Mutating a nanobody against Caenorhabditis LAMTOR5

The target was late endosomal/lysosomal adaptor and MAPK and MTOR activator 5 (LAMTOR5) from Caenorhabditis, possibly a single domain of it: MEAKLNQNIQKMMTHVGANGVCVADINGLPMISKGNLDSRIAASSTLMMSDARNFSNSTKNENPIITLHSTNGSKLTIVNKLGETVTLHSK

The starting binder was a nanobody (VHH) of 117 residues: QVQLAESGGGLVQPGGSLRLSCSASGGTYSILFMGWYRQAPGKQRELVASILWYDDTFTNYADSVKGRFTISRDNVEKRVYLEMNNLKPEDTAVYYCNANTLYGEYWGQGTQVTVSS

Computed backbone of the complex, before any changes:
Amino acid sequence: MEAKLNQNIQKMMTHVGANGVCVADINGLPMISKGNLDSRIAASSTLMMSDARNFSNSTKNENPIITLHSTNGSKLTIVNKLGETVTLHSK
Amino acid sequence: QVQLAESGGGLVQPGGSLRLSCSASGGTYSILFMGWYRQAPGKQRELVASILWYDDTFTNYADSVKGRFTISRDNVEKRVYLEMNNLKPEDTAVYYCNANTLYGEYWGQGTQVTVSS
């Protein structure tokens, strides 16, 4: 499981071109971080995803996608996959 | 868990166009990103194009296909496309659809693209 996680996150870095990736478990604890994102972002990203669910309509229970755009043109994307929070940095 | 089916391959003349389609089924909510790969006889499988499942502005292309190939997705139909224009004989290969989750990697069976006069 952990080896496959590492392989797939590395593939995301190299084949999709992410500059950094951080994966947090359901409790917001870091599972892996690569590139220009370090493990300290895990708790913040998890909290943001938890709060963002408050915008969900009661008739649909879908996890939102959070995108933060920097003034320098870079982007953070935060998604939830089966309880785990994935944060991706792009150029 | 994720199942992939490619379609759209065939024989085409140099300069022609094809559109490949990849249909995803099963645990599609778990997909993080998808891509198209190709393998020509005697060569290793290589990345052609990739796309994030939830953000279609996040794409990547092999240098050899930039400006000619376009990857896109259809969220409603759970499909990923590869639009191939200005095809060249060196594009001849079996093209594979690929889907990636946090813990899994899934491949289609491949579709043959042949560019020949």
């Amino acid at each position: 499981m952990e080896a496959k996680l590492n392989q797939n996150i590395q593939k995301m870095m190299t084949h999709v071109g992410a500059n950094g990736v951080c994966v947090a478990d359901i409790n917001g604890l870091p599972m892996i971080s690569k590139g220009n994102l370090d493990s300290r972002i895990a708790a913040s990203s998890t909290l943001m995803m938890s709060d963002a669910r408050n915008f969900s309509n009661s008739t649909k229970n879908e996890n939102p996608i959070i995108t933060l755009h920097s003034t320098n043109g870079s982007k953070l994307t935060i998604v939830n996959k089966l309880g785990e929070t994935v944060t991706l940095h792009s150029k | 868990q994720v199942q992939l089916a490619e379609s759209g391959g065939g024989l085409v003349q140099p300069g022609g166009s094809l559109r490949l389609s990849c249909s995803a089924s099963g645990g599609t909510y778990s997909i993080l990103f998808m891509g198209w790969y190709r393998q020509a006889p005697g060569k290793q499988r290589e990345l052609v194009a990739s796309i994030l499942w939830y953000d279609d502005t996040f794409t990547n292309y092999a240098d050899s296909v930039k400006g000619r190939f376009t990857i896109s997705r259809d969220n409603v139909e759970k499909r990923v496309y590869l639009e191939m224009n200005n095809l060249k004989p060196e594009d001849t290969a079996v093209y594979y659809c690929n889907a990636n989750t946090l813990y899994g990697e899934y491949w289609g069976q491949g579709t043959q693209v042949t560019v020949s006069s």

Residues are numbered sequentially along each chain, without an antibody numbering scheme. The site on the target combined a helical stretch, including L5, N8, K11, M12, H15 and V16, with strand residues such as K75, T77, V79, K81, E84, V86 and L88. The binder met it with all three CDR loops and a few framework residues.

All structures and changes in binding described here came from computation, not experiment. Each step mutated the baseline, meaning the best design up to that point, and was compared with it. Residues belong to the binder unless assigned to the target.

Step 1. Y29→D changed a CDR1 residue whose backbone made a hydrogen bond to target K81. The mutant was expected to bind about as well as the baseline and was not kept. D29 made the same bond, which suggested that the backbone mattered more here than the side chain.

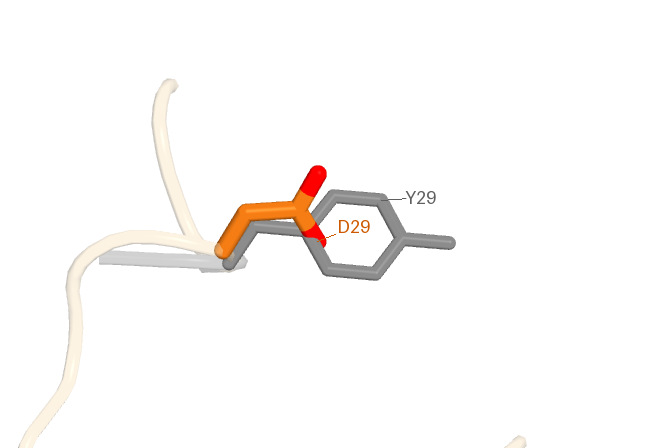
Y29→D, with no target residue close enough to be drawn; close-ups show the old side chain in gray, the new one in orange and target residues in blue. In every panel, a dashed line is a polar contact in that particular model; some don't hold up in repeat predictions, and the text doesn't count them.

Step 2. F58→I replaced a CDR2 ring that lay against target V16, G17, A18, L88 and S90. The result was expected to be a stronger binder and became the baseline. I58 rested on target K75 and S90. Its shorter list of partners did not explain the gain, although a compact, branched side chain may have fitted beside the strands more easily.

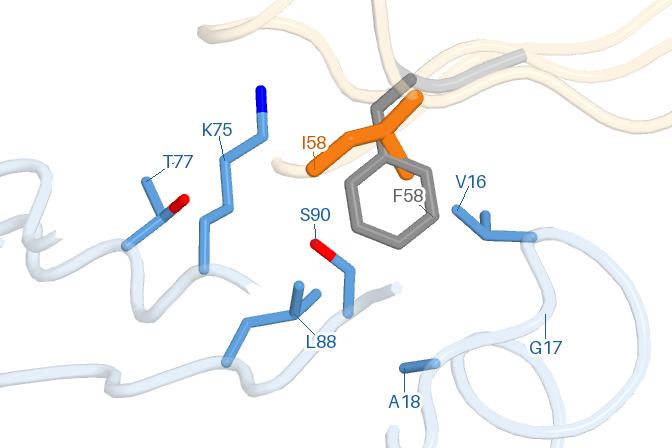
F58→I, with target V16, G17, A18, K75, L88 and S90.

Step 3. N100→G removed a CDR3 side chain that both leaned on target K11 and hydrogen-bonded to it. A weaker binder was expected, so N100 stayed. G100 made no lasting contact, and small rearrangements around target H15 and V16 apparently did not compensate. The likely costs were the lost polar partner for the lysine and a more flexible loop.

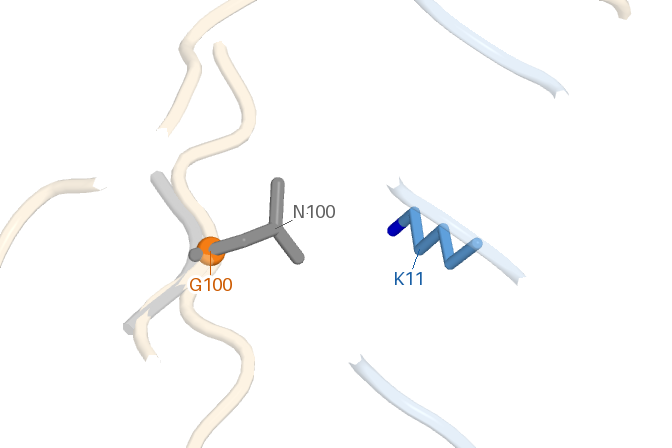
N100→G, with target K11.

Step 4. F33→L in CDR1 was paired with T101→E in CDR3. F33 had covered target K11, M12 and V16, while the backbone of T101 bonded to target N8. This design was expected to be a much weaker binder and was dropped. L33 reached target M12 and V16 but not K11, E101 kept the backbone bond, and Y29 lost a contact with target L82. Either the smaller nonpolar surface or the added charge could have been responsible.

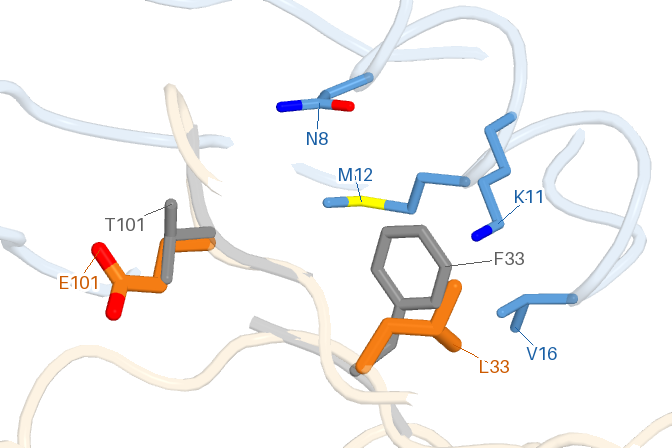
F33→L and T101→E, with target N8, K11, M12 and V16.

Step 5. Y29→M came with Y54→K in CDR2. In the baseline, Y29 touched target L82 and made its backbone bond to K81, while Y54 lay on target I65, V79 and K81 and hydrogen-bonded to that lysine. The pair was expected to give a far weaker binder and was discarded. M29 only grazed target K81, and K54 hardly reached target I65. The salt bridge from D55 to target K75 also disappeared, as did the contacts of L52 with target L88 and F33 with target K11. A positive charge near target K81 was a plausible cause, but the two mutations were not separated.

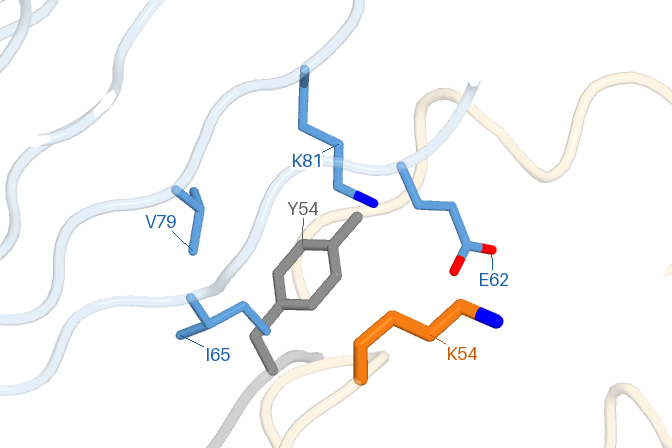
Y54→K, with target E62, I65, V79 and K81.

Step 6. L102→F and Y103→K altered neighbours in CDR3. L102 had nestled among target L5, V23, E84 and V86, with a backbone bond to N8. Y103 had lain against target M1, L5 and E84, hydrogen-bonding to the glutamate. The double mutant was expected to be a much weaker binder, and the baseline stood. Its position on the target could not be modelled reliably, so no new contacts could be read. Crowding by the phenylalanine and loss of the tyrosine's contacts were both possible reasons.

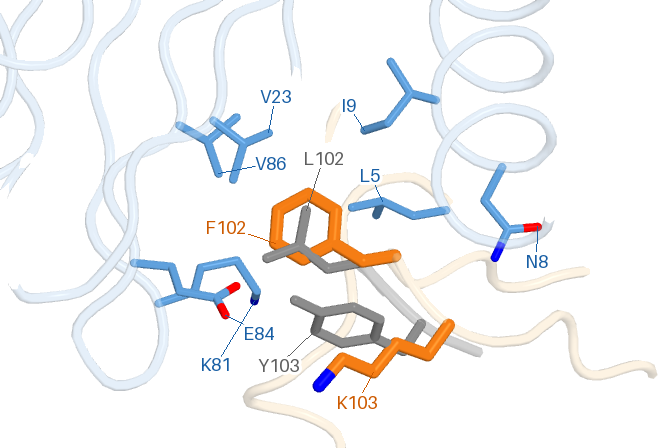
L102→F and Y103→K, with target L5, N8, V23, E84 and V86.

Step 7. Y54→E was combined with E105→Y in CDR3. Y54 had contacted target I65, V79 and K81, and E105 had formed a salt bridge with target K11. The outcome was an expected weaker binder, and neither mutation was retained. E54 kept the tyrosine's partners and formed a salt bridge with target K81, while Y105 hydrogen-bonded to target H15 and the backbone of K11 and M12. However, the salt bridges to target K11 and K75 were gone, along with some packing by F33 and I58. The new bonds may not have repaid those losses.

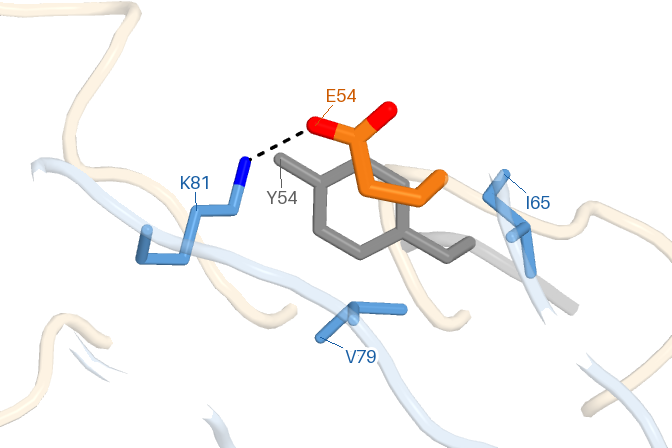
Y54→E, with target I65, V79 and K81.

Step 8. T101→S, made alone, removed a methyl group from a residue that met target N8 through its backbone. Expected binding was essentially unchanged, and the baseline remained. S101 preserved the bond, so the methyl group seemed to contribute little.

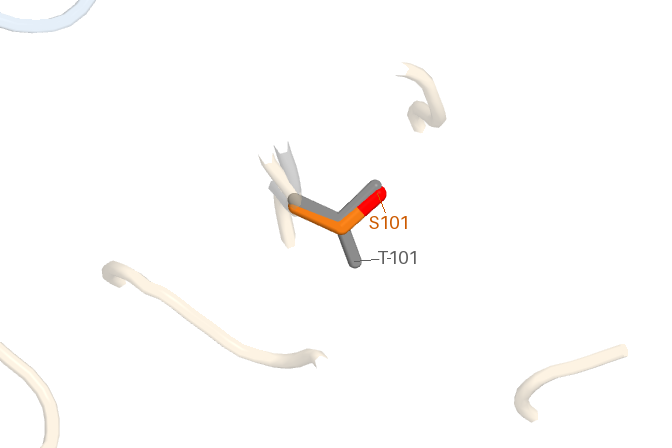
T101→S, with no target residue near enough to be shown.

Step 9. L52→Y in CDR2 was made together with E105→D. L52 had touched only target L88, and E105 had paired with target K11. Together they gave what was expected to be a stronger binder, and both entered the baseline. Y52 spanned target M12, T77 and L88, and D105 kept the salt bridge. N100 gained a hydrogen bond to target N8, while I31 lost its backbone bond to target K81. The larger ring plausibly filled space between helix and strands, though the shorter acid could also have helped.

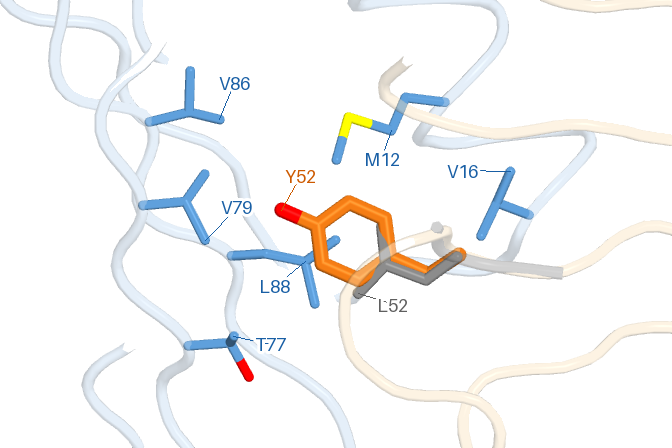
L52→Y, with target M12, V16, T77, V79, V86 and L88.

Step 10. L32→F enlarged a CDR1 residue that rested against target K81. The mutant was expected to be a far weaker binder and was set aside. No dependable bound arrangement emerged, leaving the cause uncertain. The ring may have been too bulky for the space that leucine occupied.

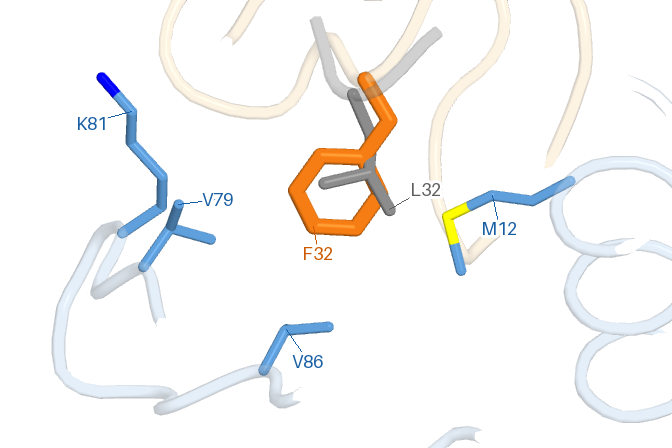
L32→F, with target M12, V79, K81 and V86.

Step 11. L102→S put a small polar residue where leucine had sat among target L5, V23, E84 and V86 and bonded to N8. Here a much weaker binder was expected, and leucine was retained. S102 only brushed target N8 and E84. Elsewhere, the hydrogen bonds from Y54 to target K81 and from N100 to target K11 were lost. Leucine probably anchored the loop by fitting a largely nonpolar pocket that serine could not fill.

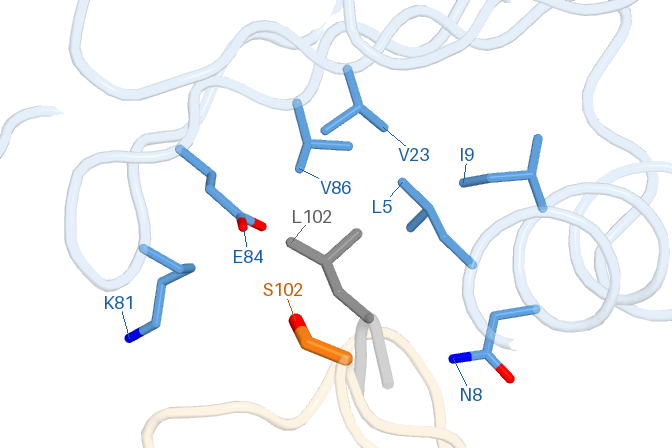
L102→S, with target L5, N8, V23, E84 and V86.

Step 12. Y54→A was paired with T101→S. Y54 had covered target I65 and V79 and bonded to K81, and T101 had supplied a backbone bond to target N8. This combination was expected to be a stronger binder and was carried forward. A54 touched only target I65, S101 kept its bond, and I31 regained its backbone bond to target K81. Because T101→S had been neutral on an earlier baseline, alanine was the likelier contributor. A small, uncharged residue may have let CDR1 settle against target K81, a benefit that the longer, charged lysine and glutamate might not have offered.

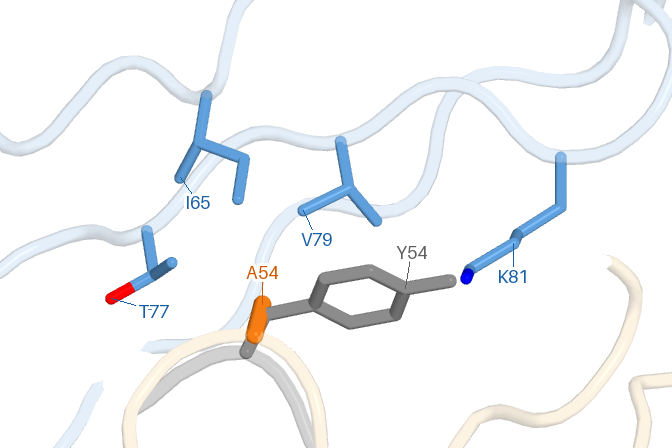
Y54→A, with target I65, T77, V79 and K81.

Step 13. L102→Y placed a large aromatic residue in the pocket that leucine had filled between target L5, V23, E84 and V86. The design was expected to be a much weaker binder and went no further. Y102 contacted target V23, M31 and I32 and hydrogen-bonded to E84, but the binder shifted on the target. L32 left target K81, F33 left target K11, and Y37 lost its bond to target H15. Taken with the serine and phenylalanine designs, this suggested a pocket suited to a nonpolar side chain of about leucine's size.

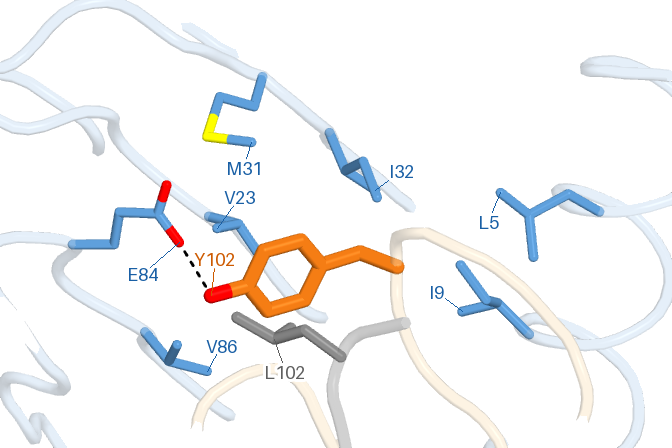
L102→Y, with target L5, V23, M31, I32, E84 and V86.

Step 14. S50→L and I58→L both changed CDR2. S50 had touched target V16 and hydrogen-bonded to the backbone of H15, while I58 lay on target K75 and S90. With both in place, the design was expected to be a weaker binder, so the baseline was unchanged. L50 sat against target H15 and V16 without the hydrogen bond, and L58 touched target V16, L88 and S90. Losing the serine hydroxyl may have left a backbone group without a partner, but the change at 58 could also have cost something.

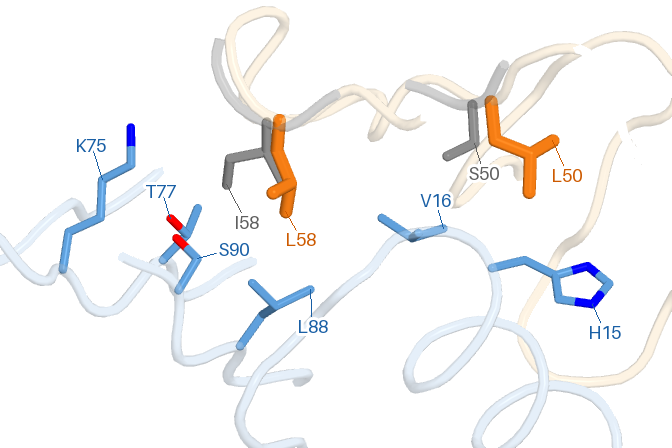
S50→L and I58→L, with target H15, V16, K75, L88 and S90.

Step 15. Y52→N exchanged the ring spanning target M12, T77 and L88 for a short amide. A far weaker binder was expected, and tyrosine stayed. N52 made only glancing contact with target T77 and L88. F33 moved from target K11 toward L88, L32 lost target V86, and G104 lost a backbone bond to target N8. Asparagine was probably too small and polar to cover this patch.

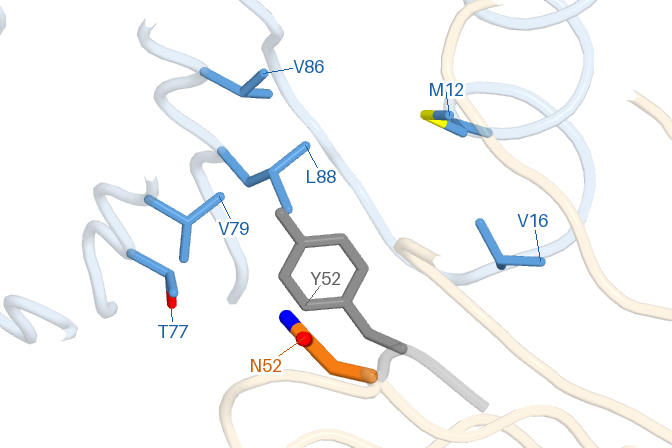
Y52→N, with target M12, V16, T77, V79, V86 and L88.

Step 16. Y29→F was combined with Y103→K. Y29 had touched target L82 and bonded to K81 through its backbone, and Y103 had contacted target M1, L5 and E84. The design was expected to be a comparable binder and was not adopted. F29 kept the backbone bond, while K103 formed a salt bridge with target E2, perhaps offsetting the lost tyrosine contacts. This tolerance of lysine pointed to L102→F as the likelier source of the loss in step 6.

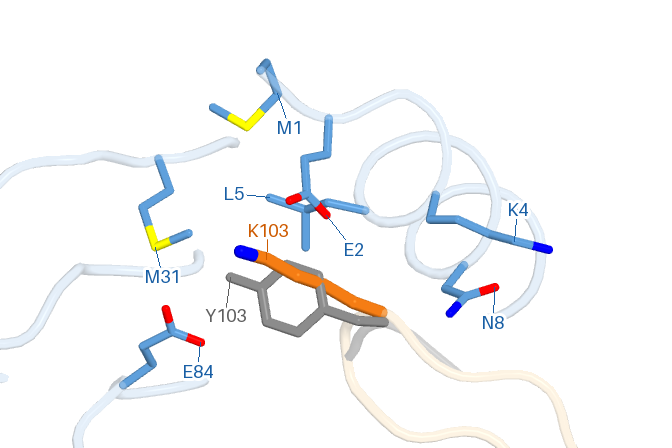
Y103→K, with target M1, E2, L5 and E84.

Step 17. Y52→Q tried a longer amide in place of the ring that lay across target M12, T77 and L88. It was expected to be a much weaker binder and was not kept. Q52 hydrogen-bonded to target T77 but no longer covered M12 or L88. F33 again left target K11, and both L47 and S50 lost contacts with target H15. As with asparagine, a polar side chain apparently could not replace a broad nonpolar surface.

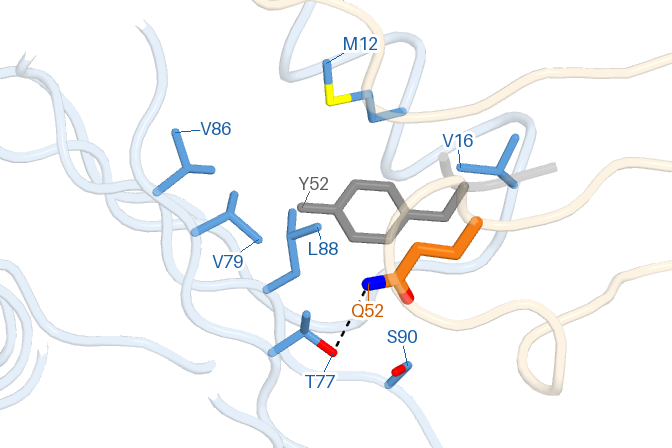
Y52→Q, with target M12, V16, T77, V79, V86 and L88.

The best design overall was the one from step 12, carrying L52→Y, Y54→A, F58→I, T101→S and E105→D. It was expected to be a much stronger binder than the starting nanobody, and its interface was modelled with confidence.

Final sequence: QVQLAESGGGLVQPGGSLRLSCSASGGTYSILFMGWYRQAPGKQRELVASIYWADDTITNYADSVKGRFTISRDNVEKRVYLEMNNLKPEDTAVYYCNANSLYGDYWGQGTQVTVSS

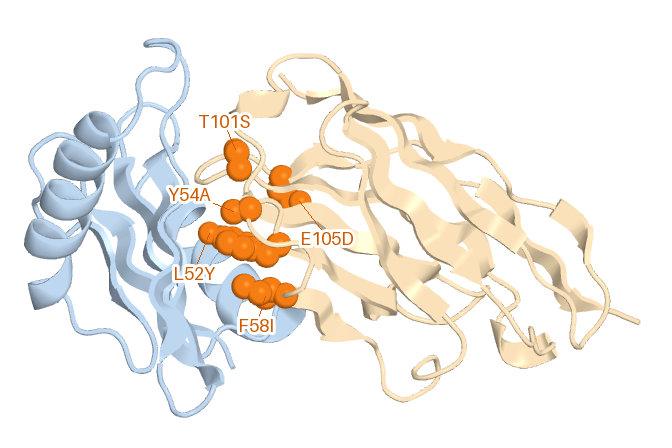
The whole final complex, with the target in pale blue, the binder in pale orange and the side chains that differ from the start as orange spheres.

Against this target, the predictions favored well-fitted nonpolar anchors. These were leucine at 102 among target L5, V23 and V86, tyrosine at 52 across target M12, T77 and L88, and leucine at 32 beside target K81. They disfavored rings at 32 and 102, serine at 102 and amides at 52. Isoleucine was preferred to phenylalanine at 58. On the evidence of paired mutations, they also favored keeping F33 and placing a small, uncharged residue at 54.

Around those anchors, the favored designs kept polar partners for the target. N98, N100 and an acid at 105 met target K11, while D55 and T57 met target K75. Y37, S50 and N60 bonded to target H15, and loop backbones bonded to target N8 and K81. Of these polar side chains, only N100 was removed on its own, and that weakened predicted binding. Positions 29, 101 and 103 tolerated some substitutions. Overall, the predictions favored side chains that fitted their space and preserved this network over those that added a bond while displacing their neighbours.